Researcher: How does a nanobody grip a surface where oily side chains lie among charged ones, spread over helix, strands and loops? The target is a GIY-YIG nuclease family protein from Alphaproteobacteria, possibly just one domain of it.

Target: MDRQERKAAVAAYKERKPAWGVYAIICAATGEAWVGSSLRVDTQKNRIWFELGLGKSPHAALQAAWNQHGGSVFRFEELERLREDFPELERDDELKKRQALWQSRLQASAV

Starting nanobody: QVQLQESGGGLVQPGGSLRLSCAASGTVSGPFIYGWYRQAPGKERELVASIFITGSTYYAESVEGRFTISRDNVKNTLYLQMNSLKPEDTAMYYCRDYTSNSWGQGTQVTVSS

Modeller: It has to cover the oily groups without leaving polar ones buried and unpartnered. The structures and outcomes here all come from structure prediction, and no binding has been measured. Residues are numbered sequentially along each chain, not by an antibody scheme. Each mutant is compared with the reference, the best design so far.

Researcher: What does Y58→G do in the binder's CDR2?

Modeller: The starting design has no reliable pose, so Y58 has no contacts to name. Predicted binding is reduced. Glycine removes the side chain and loosens the backbone, but the mutant cannot be placed confidently either, so the cause is unclear.

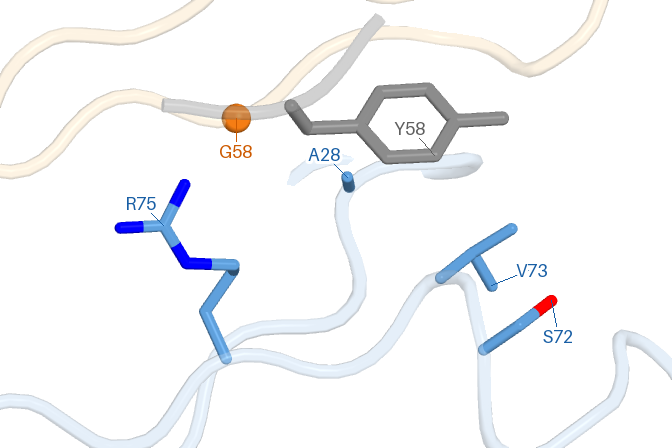
Y58→G near target A28, S72, V73 and R75, with the old side chain in gray, the new in orange and target residues in blue. Only one of the repeated predictions is pictured each time, with dashes for its possible hydrogen bonds; only those that persist from model to model count as bonds in the text.

Researcher: And a negative charge there, Y58→E?

Modeller: Against the same unplaced tyrosine, glutamate gives a predicted loss. The pose stays uncertain, with no dependable partner for the charge.

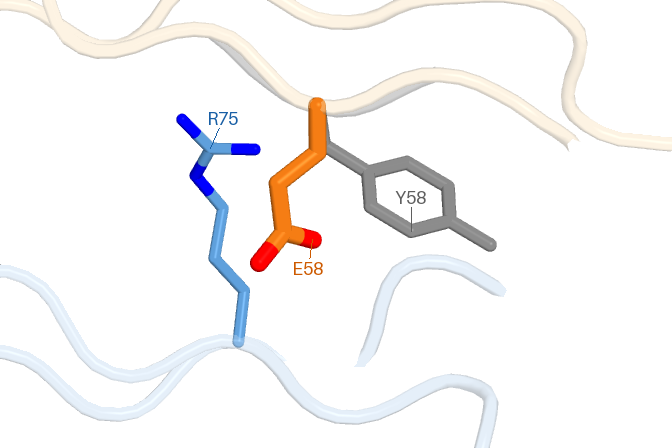
Y58→E near target R75, with the old binder laid onto the new pose.

Researcher: What about Y58→S, which keeps a hydroxyl without the ring?

Modeller: It is expected to hurt, and the binder still has no settled position. Glycine, glutamate and serine all discard the aromatic ring, which may be the common cost.

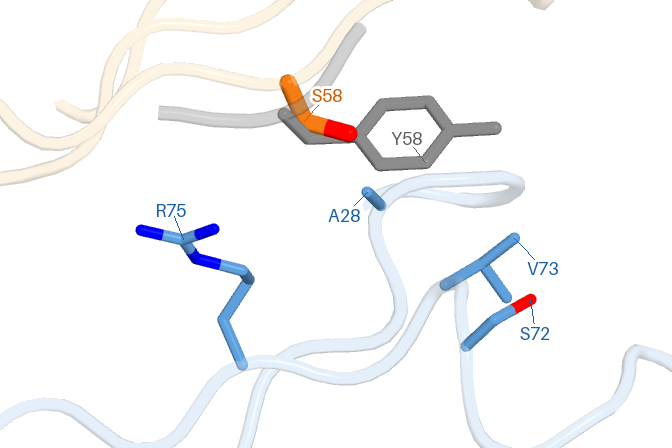
Y58→S with target A28, S72, V73 and R75.

Researcher: Elsewhere in CDR2, what comes of T54→H?

Modeller: T54 has no assignable partner in the starting design. The substitution brings a predicted loss. Histidine is bulkier and places its polar atoms differently, but no trustworthy pose shows whether that matters.

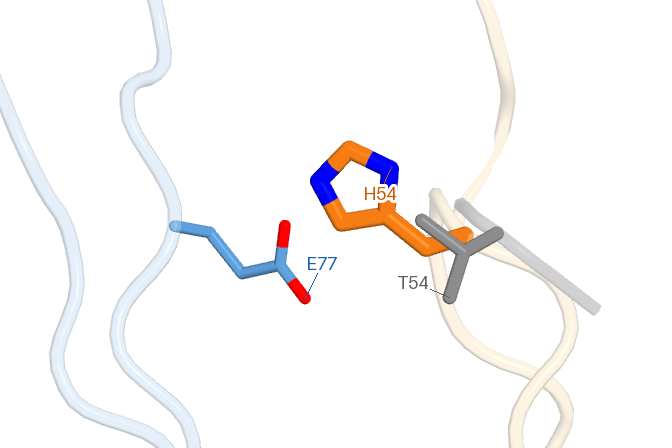
T54→H near target E77, with the old binder laid onto the new pose.

Researcher: And next door, I53→L?

Modeller: The contacts of I53 are likewise undefined. Predicted binding is reduced. Leucine is just as oily but branches farther from the backbone, so shape could be responsible, although the docking remains too uncertain to tell.

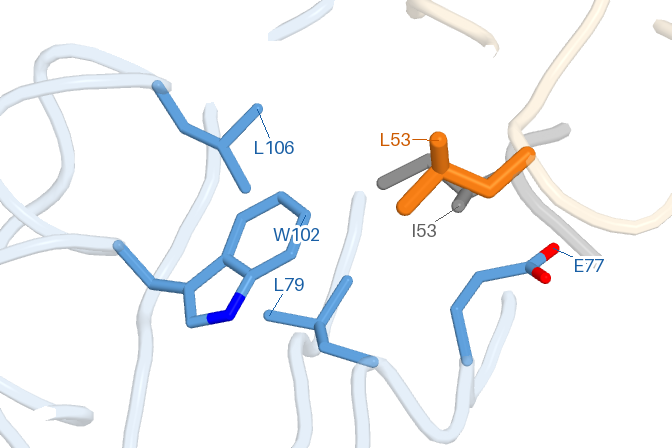
I53→L with target E77, L79, W102 and L106.

Researcher: What happens with I33→H + Y58→F, in CDR1 and CDR2?

Modeller: Neither old residue has established contacts. The pair gives a large predicted gain and becomes the reference. A confident pose appears, with H33 against target G31 and F58 against target A28, V73 and R75. Phenylalanine plausibly suits those nonpolar groups and the arginine's long stem, while glycine leaves room for a histidine ring to approach. The substitutions arrive together, so neither can take the credit alone.

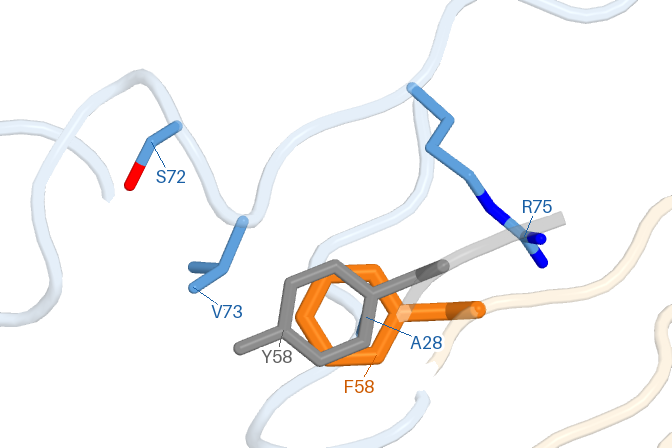
Y58→F, part of the double mutant, with target A28, S72, V73 and R75.

Researcher: On that reference, how does S56→E fare?

Modeller: S56 in CDR2 hydrogen-bonds to target E77. Predicted binding is sharply reduced, and the pose is no longer reliable. The likely reason is that a small hydrogen-bond donor gives way to a longer, negative side chain facing another negative charge.

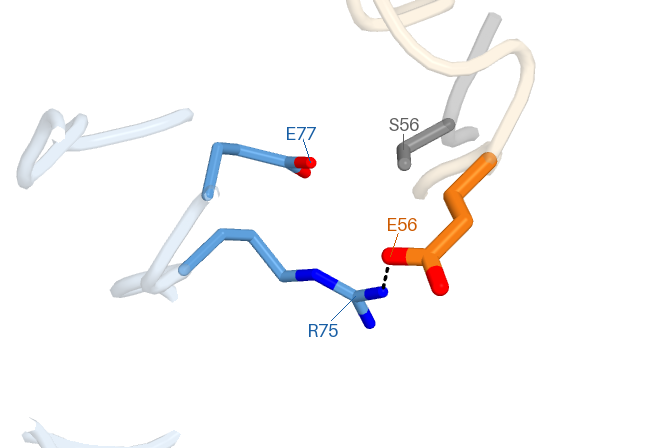
S56→E with target R75 and E77.

Researcher: And F52→V, also in CDR2?

Modeller: F52 lies against target I26, E77, L79 and L106, bridging strands and helix. Valine is expected to hurt badly. Confidence in the pose disappears, probably because valine, though hydrophobic, is too small to cover that patch.

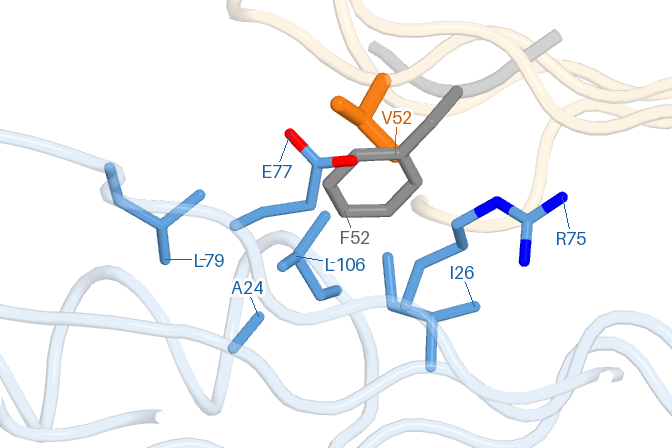
F52→V with target A24, I26, R75, E77, L79 and L106.

Researcher: In CDR3, what does Y98→Q do?

Modeller: Y98 rests on target T30 and G31. Predicted binding is improved, and this mutant becomes the reference. Q98 retains G31 but leaves T30, while the binder's T99 now meets target L106 and Q107. A slimmer, more flexible side chain may let its neighbour settle onto the target.

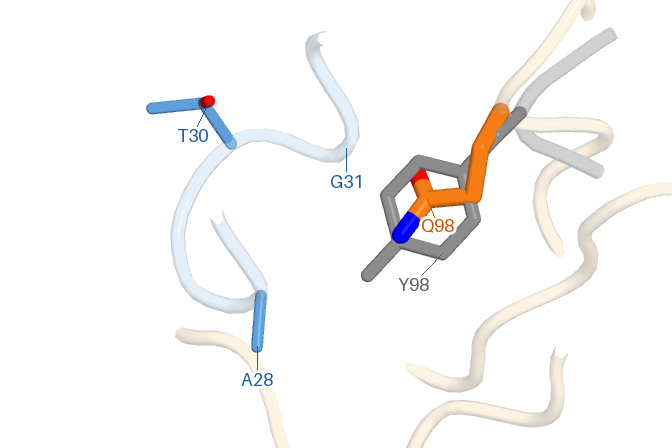
Y98→Q with target A28, T30 and G31.

Researcher: What about G30→S in CDR1?

Modeller: The binder's G30 makes no consistent contact with the target. The result is a predicted loss. Serine only grazes target R105, which does not explain it. Perhaps the loop needs glycine's backbone freedom.

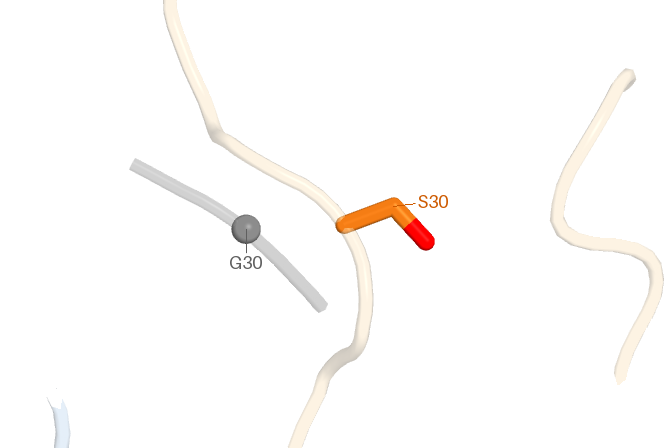
G30→S, with no target residue near enough to be drawn.

Researcher: And larger side chains in CDR1 and CDR3, F32→W + T99→L?

Modeller: F32 sits against target R105 and L106, and T99 against L106 and Q107. Together the substitutions are expected to hurt. W32 has no steady contact, L99 keeps threonine's partners, and the binder's I53 picks up target R105. Tryptophan may fit poorly against the helix, but its effect cannot be separated from leucine's.

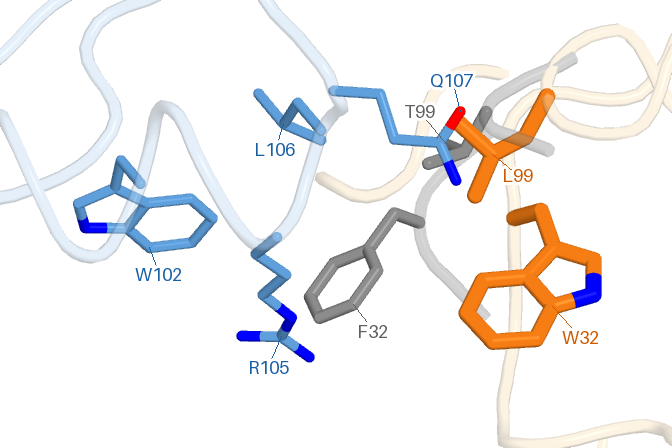
F32→W + T99→L with target W102, R105, L106 and Q107.

Researcher: What if that threonine just drops its methyl group, T99→S?

Modeller: Starting again from T99 against target L106 and Q107, predicted binding is reduced. Serine touches only L106. Farther off, the binder's H33 loses target G31 and F58 loses target R75. The methyl group may help seat the loop, with effects across the interface.

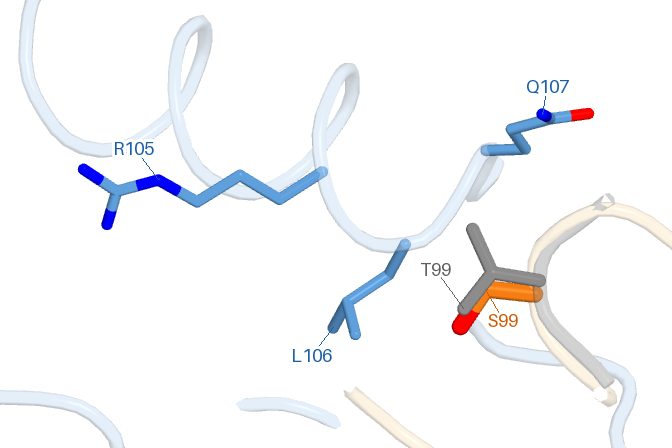
T99→S with target R105, L106 and Q107.

Researcher: How does H33→L compare?

Modeller: H33 lies against target G31. Leucine gives a large predicted loss. It still touches G31, but the binder's I53 comes away from target W102, and T99 trades its packing on target Q107 for a backbone hydrogen bond. Histidine's flat, polar ring may position the surrounding loops in a way that a branched hydrocarbon cannot.

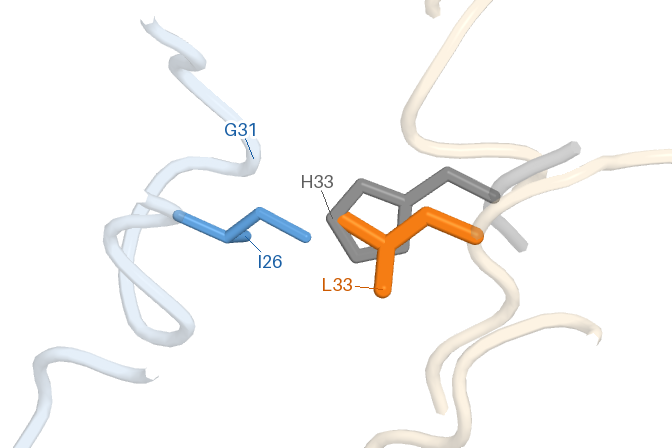
H33→L with target I26 and G31.

Researcher: What does a charge do in CDR1, with F32→E?

Modeller: Here the phenylalanine covers target R105 and L106. Predicted binding is essentially unchanged, so the reference keeps F32. Glutamate touches the same residues and forms a salt bridge with R105. That attraction may roughly offset the missing ring and the cost of taking a charge out of water.

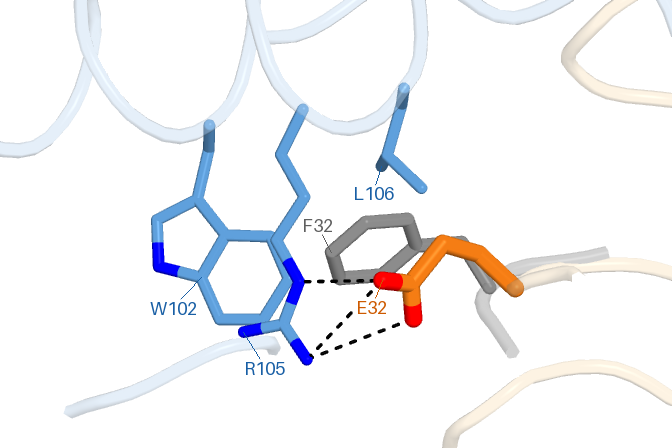
F32→E with target W102, R105 and L106.

Researcher: And I53→V?

Modeller: In this reference, I53 leans on target W102. The substitution is expected to help and is carried forward. V53 meets the same tryptophan, so the contacts offer no clear explanation. Valine keeps isoleucine's branch near the backbone with less bulk, which may fit more comfortably. Leucine lacks that branch, though its predicted loss comes from a different background.

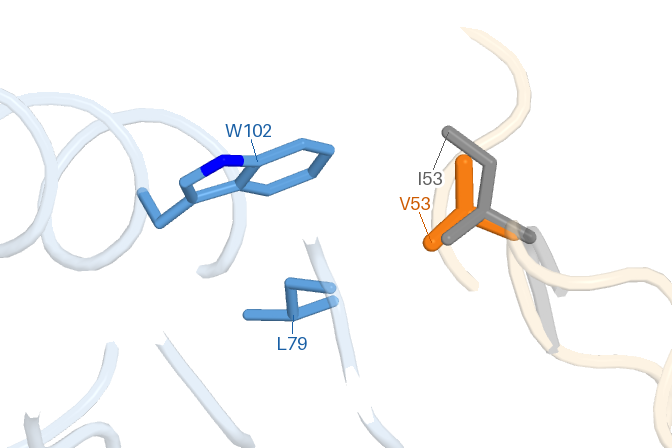
I53→V with target L79 and W102.

Researcher: What about valine in place of a ring, F58→V?

Modeller: F58 spans target A28, V73 and R75. Predicted binding is greatly reduced. Valine keeps A28 and R75 but no longer reaches V73. A broad ring seems to matter here, which also fits the predicted losses when glycine, glutamate or serine replaces tyrosine.

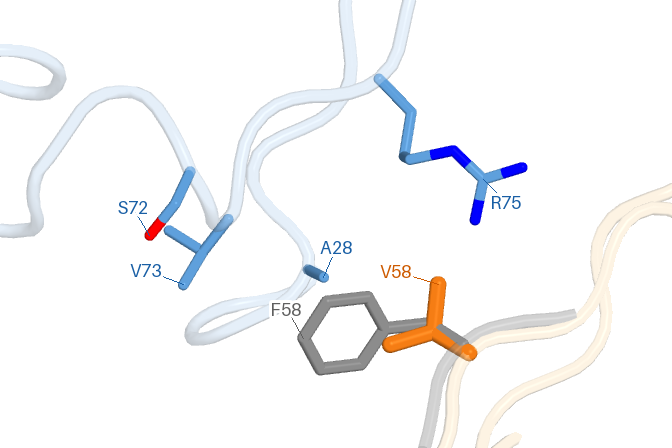
F58→V with target A28, S72, V73 and R75.

Researcher: And T99→D?

Modeller: T99 still nestles against target L106 and Q107. Aspartate brings a large predicted loss. That packing gives way to a backbone hydrogen bond with Q107. The binder's V53 gains target L106, but F32 loses target W102, R105 and L106. A charge beside the leucine is probably unwelcome and may shift the binder along the helix.

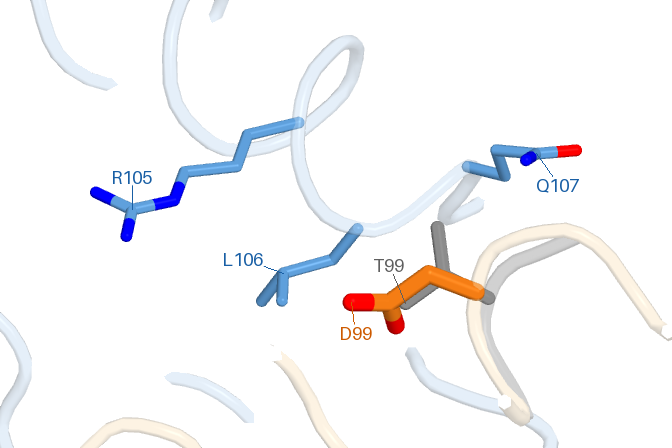
T99→D with target R105, L106 and Q107.

Researcher: Which design comes out best overall?

Modeller: The one carrying I33→H + I53→V + Y58→F + Y98→Q, with a confident interface and a large predicted gain over the start.

Final nanobody: QVQLQESGGGLVQPGGSLRLSCAASGTVSGPFHYGWYRQAPGKERELVASIFVTGSTFYAESVEGRFTISRDNVKNTLYLQMNSLKPEDTAMYYCRDQTSNSWGQGTQVTVSS

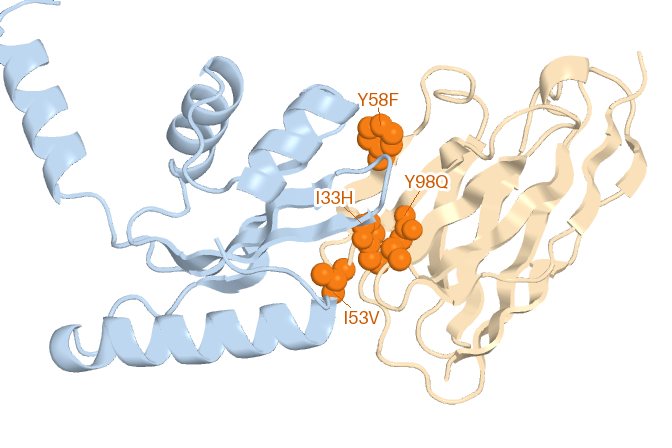
The whole final complex, with the target in pale blue, the binder in pale orange and side chains that differ from the start as orange spheres.

Researcher: So what does this target want from a binder?

Modeller: The predictions favor phenylalanine at binder positions 52 and 58. F52 covers target A24, I26, E77, L79 and L106, while F58 covers A28, V73 and R75. Target E77 takes hydrogen bonds from the small hydroxyl side chains of T54 and S56.

On the helix side, they favor a compact valine at binder position 53 against target W102, and threonine at 99 against L106 and Q107. F32 meets target W102, R105 and L106, although glutamate does about as well there in an earlier reference. Beside target G31, histidine is preferred to leucine at binder position 33, and glutamine to tyrosine at 98.

The binder's Y37 and R96 hydrogen-bond to the backbone of target A29 and T30 respectively, and its L47 rests on target A28, but no mutant tests these positions.

The predictions argue against shrinking the rings at binder positions 52 and 58, putting an acid at 56 or 99, trimming T99 to serine, or replacing the binder's G30 with serine.